# Side-chain changes in a minibinder against an Enterococcus YdhG-like protein

The target is a YdhG-like domain-containing protein from Enterococcus, and the sequence used may be one domain of it. Its site is a surface of strands and loops, with aromatic and aliphatic side chains bordered by basic ones.

Target sequence: MDSLYHELTQIIEEELQEKGQVYTIGKFTGLGWLFPAEVAGVPKVSLKQYEKTVNLYFFPKENGEPLFPKYESVFKKSNMGKSCLRLKNLNAEKIAAIRALLKKV

Starting binder, 78 residues: GDEDEEEEEEEDEFSIRVLYELIAEAKNMPRGGINPESAIKKFIKKMEKKMDPKKLKKLFGSPDFDKLIKFVQYKLLQ

Predicted complex (target, then binder):
């Protein structure tokens, strides 16, 4: 049975066409999708399983504007930071939003 | 009943949050002509208004994080 973490991992790998890598910065260790190898290992997307949520970190923009505010009707505002979605479940609407957001990282 | 979900920051999240604030800032920076060290100093002052200055000082004093900030800034501006 697939977990939320596994499902999110697959979605990210499909949209970005690359496998995630274990990534550590400070005390944070999670799965990262890095900018090209010539760049010093900075993740454009990060994913980590926590006790109550799976957290997805990215900062998608379009036409110079952050995109997260446009998705407040899909994700609860209390689960949205400026660069983080704190997810407890997925549905078709959330998946479609996440795929759209991943195209703009 | 259903609780209002509040934003809970995990203990290990400080570094990744600062990193993504840097990525966000770098996406708005003009290409070329900017001193990366000056840009990073301005970023740090900005973050001190939002986050614990003691934790920021420890994080930005780390050799690995300092390198990542400088490389992210340089590469994203190109």
């Amino acid at each position: 049975m697939d977990s939320l973490y596994h499902e999110l991992t697959q979605i990210i790998e499909e949209e970005l066409q690359e496998k995630g890598q274990v990534y550590t910065i400070g005390k944070f260790t999670g799965l990262g999708w890095l900018f090209p190898a010539e760049v010093a290992g900075v993740p454009k997307v990060s994913l980590k399983q926590y006790e109550k949520t799976v957290n997805l970190y990215f900062f998608p923009k379009e036409n110079g504007e952050p995109l997260f505010p446009k998705y407040e009707s899909v994700f609860k505002k209390s689960n949205m930071g400026k660069s983080c979605l704190r997810l407890k479940n997925l549905n078709a609407e959330k998946i479609a939003a996440i795929r759209a957001l991943l195209k703009k990282v | 009943g259903d609780e209002d979900e509040e934003e809970e920051e995990e203990e290990d999240e400080f570094s990744i949050r600062v990193l993504y604030e840097l990525i966000a800032e770098a996406k708005n920076m003009p290409r070329g002509g900017i001193n990366p060290e000056s840009a990073i100093k301005k970023f740090i002052k900005k973050m001190e208004k939002k986050m614990d200055p003691k934790k920021l000082k420890k994080l930005f004093g780390s050799p690995d994080f300092d390198k990542l900030i400088k490389f992210v800034q340089y590469k994203l501006l190109q």

Every structure and outcome here was computed by a predictive model, and none was measured experimentally.

At the start, binder helix 1 lay along the site. Its D12 and E13 formed salt bridges with target K48 and R86, while its I16, L19 and Y20 met a hydrophobic stretch including target I25, F28, P43 and Y57. Binder helix 4 rested against target I25, V39, A40 and V42. All changes were made in the binder, and each variant was compared with the parent sequence, meaning the best design so far.

## Variant 1

With D12E, L68I and K75R, the binder ranked worse. Binder D12 had formed a salt bridge with target K48 and a hydrogen bond to Y50, but the longer glutamate only grazed them, suggesting that reach mattered as well as charge. Binder I68 kept target I25 but lost A40, and R75 gave up the contact with target V39.

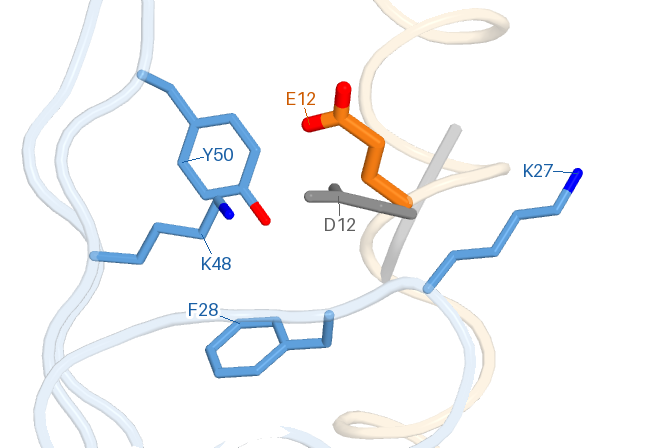
D12E beside target K27, F28, K48 and Y50, with the old side chain gray, the new one orange and target residues blue. Only one of the repeated predictions is pictured each time, with dashes for its possible hydrogen bonds; only those that persist from model to model count as bonds in the text.

## Variant 2

E13M, I16W and A24L made predicted binding far weaker, and the binder could not be placed reliably. Methionine removed the carboxylate that had engaged target N55, Y57 and R86. Tryptophan may also have been too bulky for the space by target F28 and Y57, and leucine added volume beside target F59.

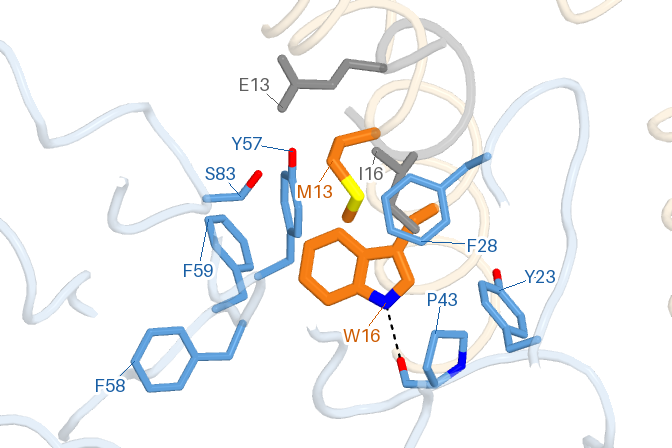
I16W and E13M near target F28, Y57 and F59.

## Variant 3

The combination D12Y, E13L and Y20N ranked far worse, leaving the binding mode uncertain. It removed the acids paired with target K48 and R86, along with a tyrosine that had hydrogen-bonded to target S46 and the nearby backbone. Any of these losses could have contributed.

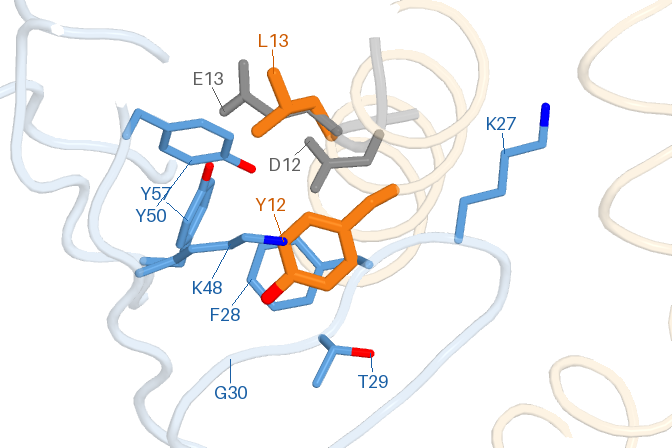
D12Y and E13L, overlaid on the parent's pose, near target K48, Y50 and Y57.

## Variant 4

A binder carrying E8R, E10W and I16Y was predicted to bind far worse, with no dependable docked structure. Binder E8 had lacked a lasting contact, and E10 had leaned on target Y50. Like tryptophan, tyrosine at binder position 16 may have crowded target Y57, though neither was tested alone.

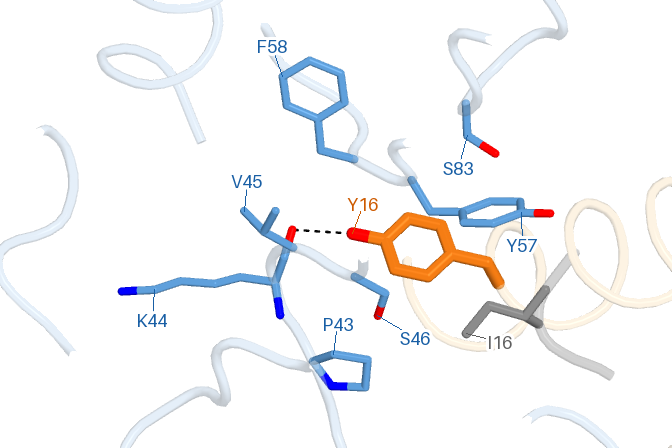
I16Y near target P43, S46, Y57 and F58.

## Variant 5

After E13D, E21H and L68F, predicted binding was far weaker and the placement unresolved. Aspartate kept the charge of binder E13 but perhaps could not reach target N55, Y57 and R86. Phenylalanine added bulk beside target I25 and A40, whereas binder E21 had only brushed target K82.

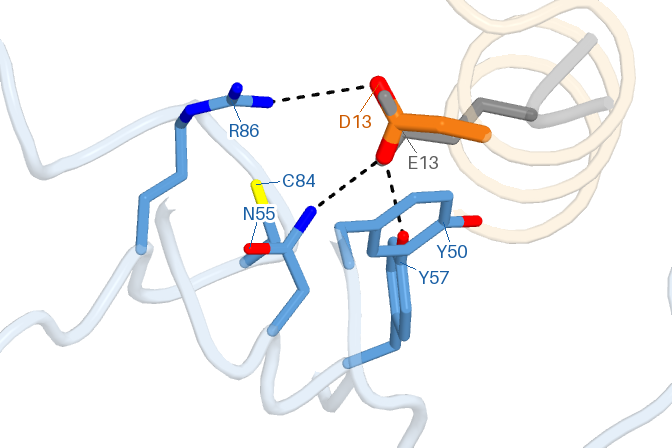
E13D near target N55, Y57 and R86.

## Variant 6

E8Q, A24D and K75L ranked worse together. Binder position 24 traded a nonpolar contact with target F59 for a salt bridge to K61, L75 lost target V39, and Q8 stayed out of contact. The binder shifted, taking its E10 and D12 out of packing range of target Y50 and bringing its E5 up to Y50 and the like-charged E51. The new salt bridge apparently did not compensate.

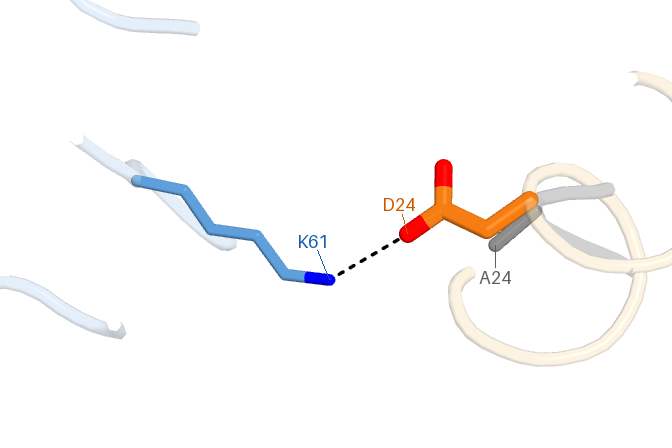
A24D beside target K61, with the old binder overlaid on the new pose.

## Variant 7

K27Q, F65M and L76V left the ranking about the same, so the parent sequence was kept. Binder Q27 stayed against target K61 but lost F59, M65 lost target I25, and V76 dropped a faint contact with target F35. These contacts were perhaps dispensable, unless the effects offset one another.

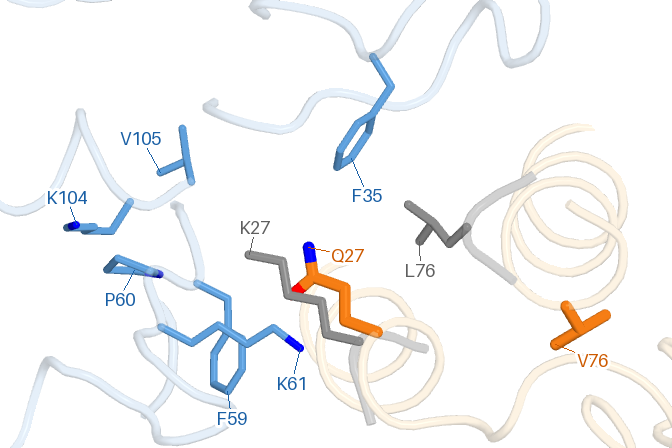
K27Q and L76V near target F35, F59 and K61.

## Variant 8

With I16M, Y20L and M51L, the binder ranked better and became the parent sequence. Binder M16 kept target F28 and Y57, which a flexible, unbranched chain may fit comfortably. Binder L20 shed the tyrosine's hydrogen bonds but still lay against target Y57 and F58, while L51 made no lasting contact.

The pose moved, and binder E5, E8 and E9 gained contacts with target E51, K48 and Y50, respectively. Binder E10 left target Y50, and E13 lost its hydrogen bond to target N55. A smaller side chain at position 20 may have let helix 1 settle differently, but no change was isolated.

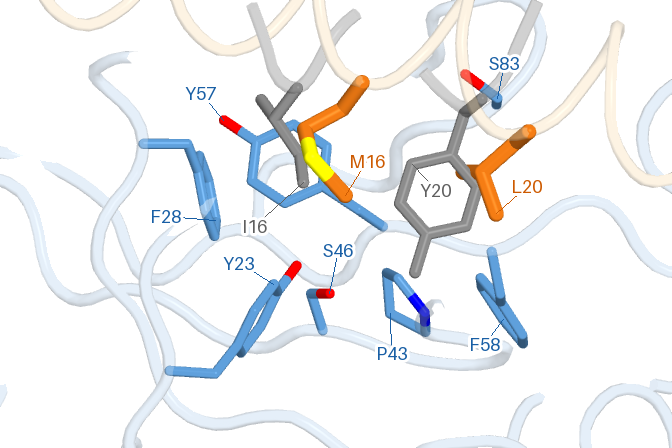
Y20L and I16M near target F28, Y57 and F58.

## Variant 9

D12M, E13P and R17T gave far weaker predicted binding and no trustworthy complex. Binder D12 and E13 could no longer pair with target K48 and R86, and the arginine that had rested on target K82 was gone. Proline, lacking a backbone NH, may also have disrupted helix 1.

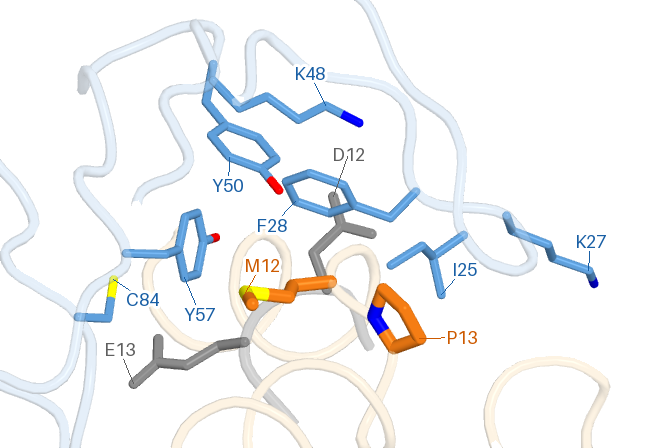
D12M and E13P near target K48, Y50 and Y57.

## Variant 10

The variant with D12Y, E13R and M16R ranked far worse, and its position on the target was unclear. Both acids were removed, and an arginine replaced the partner of target R86, which would be expected to cause repulsion. The other arginine put charge where methionine had met target F28 and Y57.

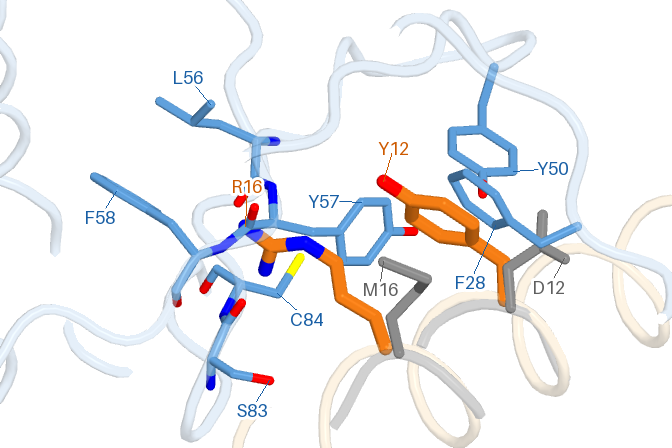
D12Y and M16R, overlaid on the parent's pose, near target F28, Y50 and Y57.

## Variant 11

E21Q, K27Y and F71H were together predicted to bind far worse, and no convincing arrangement emerged. Binder F71 had covered target V39 and V42, a nonpolar patch that probably suited histidine less well. Binder E21 had lain against target F59, while binder K27 had made only glancing contact with target F35.

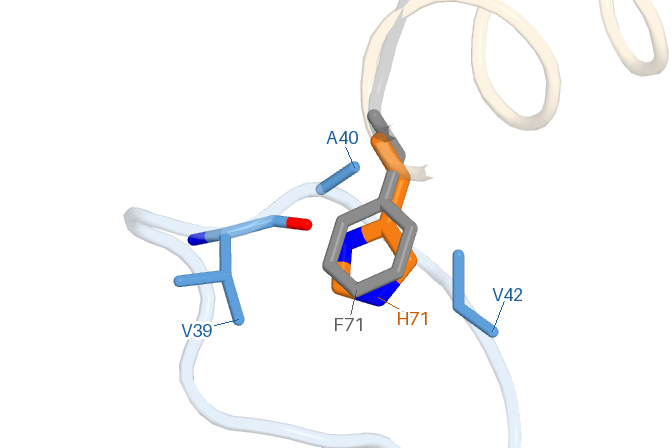
F71H beside target V39, A40 and V42.

## Variant 12

With E9D, E11D and L19F, the binder ranked far worse and could not be docked with certainty. Aspartate may have been too short to keep binder position 9 on target Y50 and N55, and phenylalanine too large beside target I25 and P43. Binder E11 had hardly met the target, but aspartates also tend to destabilize helices.

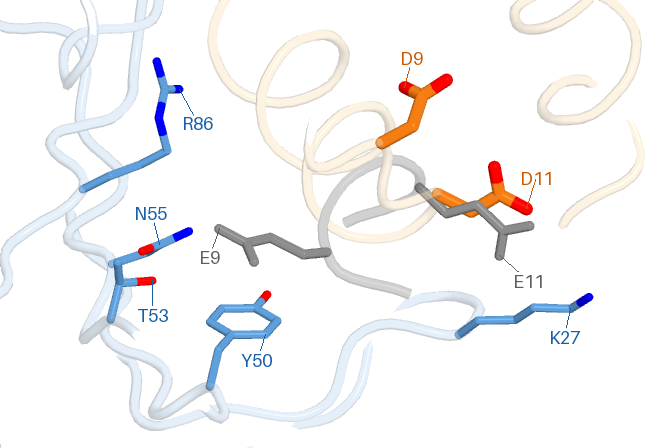
E9D and E11D, overlaid on the parent's pose, near target K27, Y50 and N55.

## Variant 13

Predicted binding after E5L, E21L and K67I was far weaker. Binder E5 had touched target Y50 and hydrogen-bonded to the backbone of E51, but leucine did neither. As the pose shifted, binder positions 21 and 24 both left target F59. Binder I67 gained target I25, seemingly too little to offset those losses.

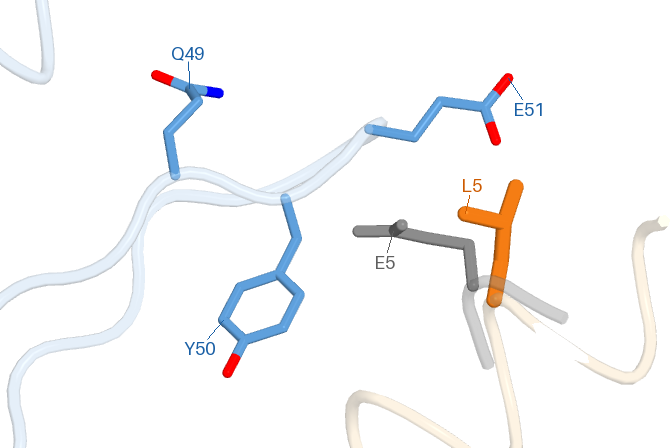
E5L near target Q49, Y50 and E51.

## Variant 14

G1N, E9Q and L19I ranked better, and all three were carried into the parent sequence. Binder Q9 kept the contact with target Y50 and the hydrogen bond to N55, suggesting that the position needed reach and polarity rather than charge. Binder I19 kept target I25 and exchanged P43 for V42, and binder E13 now also nestled against target R86. Binder N1 made no lasting contact. The gain could not be assigned to one change.

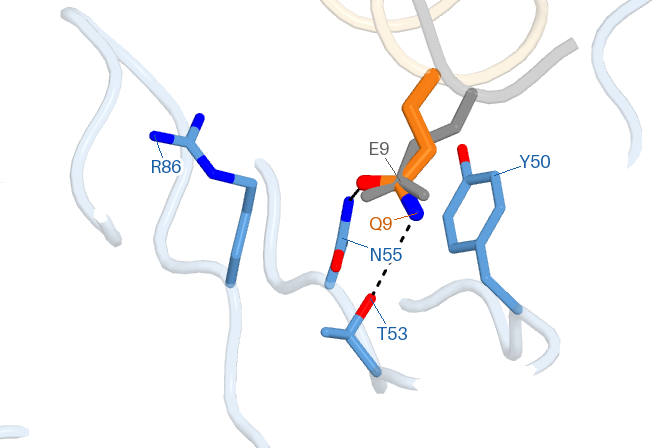
E9Q near target Y50, N55 and R86.

## Variant 15

A binder with R17D, N28E and K75L was predicted to bind far worse. Binder D17 left target K82 and hydrogen-bonded to S83, while binder E28 and E21 gained salt bridges to target K61 and K82. Binder L75 lost faint contacts with target A37 and E38. Binder E13 no longer lay snugly against target Y57 and R86, and D64 left target G26, losses that may have outweighed the new polar contacts.

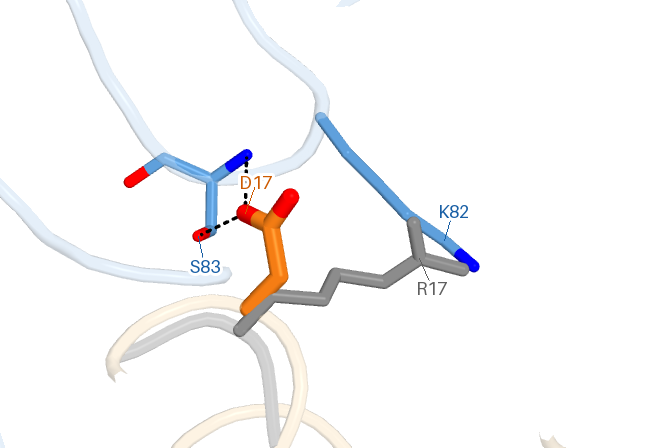
R17D beside target K82 and S83.

## Variant 16

R17D, A24S and S62T made predicted binding weaker. Binder D17 touched target K82 and hydrogen-bonded to S83, S24 engaged target F59 and K61, and T62 reached target G26. Binder E21 traded target F59 for a salt bridge to K82. Binder E13 again lost its packing against target R86, a possible cost amid these added contacts.

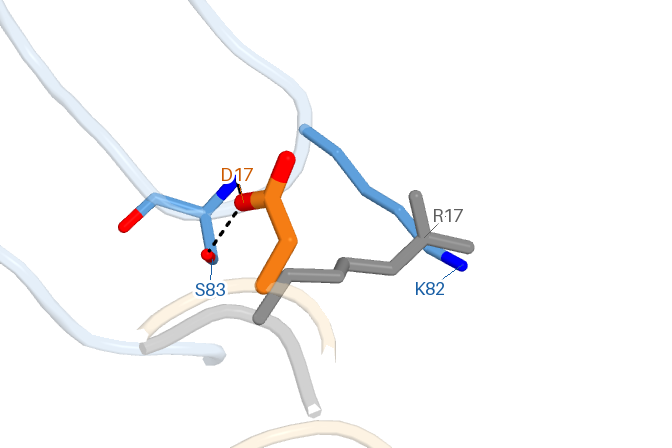
R17D with target K82 and S83.

## Variant 17

With R17D, D66K and K75L, the design ranked far worse. Binder D17 hydrogen-bonded to target S83, and neither K66 nor L75 held a target contact. Binder E21 again paired with target K82, while binder E13 lost its packing against target Y57 and R86. Every R17D variant loosened E13, suggesting a shared cause. The two that also carried K75L fell furthest, which the faint contacts of binder K75 did not explain.

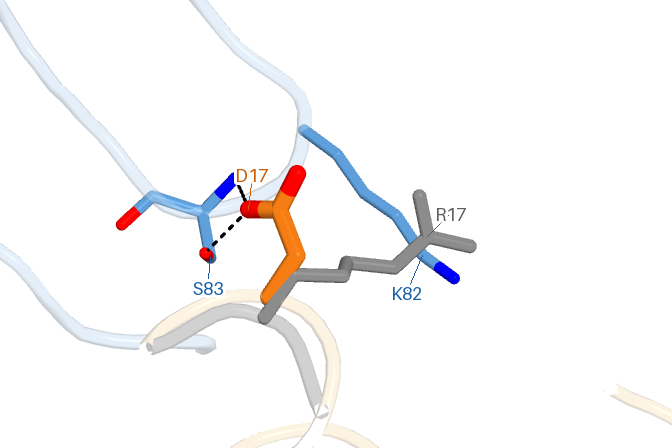
R17D near target K82 and S83.

## What the predictions favor

The best design was variant 14, carrying G1N, E9Q, I16M, L19I, Y20L and M51L. It ranked far better than the start, with a confidently predicted interface.

Final sequence: NDEDEEEEQEEDEFSMRVILELIAEAKNMPRGGINPESAIKKFIKKMEKKLDPKKLKKLFGSPDFDKLIKFVQYKLLQ

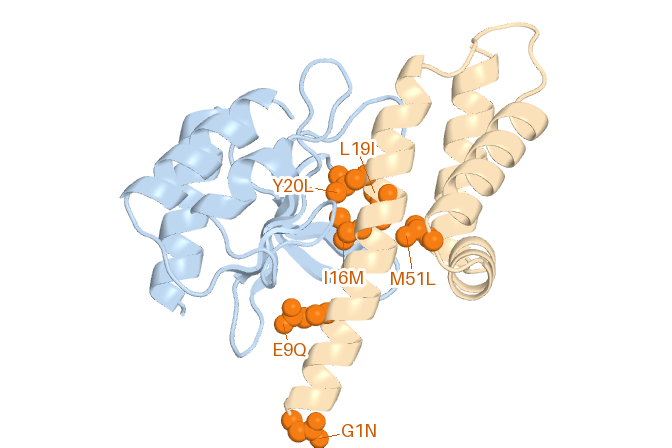
The final complex, with the target pale blue, the binder pale orange and side chains that differ from the start as orange spheres.

Since changes came in groups, preferences at single positions remain inferences. The predictions favor a polar start to helix 1, with binder E5 and Q9 beside target Y50, and binder E8 and D12 paired with target K48. Binder E13 belongs against target Y57 and R86. Every variant that replaced D12 or E13 ranked lower, even when the charge was kept.

Further along, they favor medium-sized, nonaromatic hydrophobic side chains: binder M16 on target F28 and Y57, I19 on target I25 and V42, and L20 on target Y57, F58 and F59. They also favor keeping binder R17 by target K82, E21 by target F59, and nonpolar L68 and F71 over target I25 and the V39 to V42 loop.

The changes to avoid appear to be rings at binder positions 16 and 19, charge at 16, and aspartate at 9, 13 or 17. Extra salt bridges to target K61 or K82 came only in variants predicted to bind worse, so the predictions favor preserving the fit along helix 1 over adding polar contacts at its edge.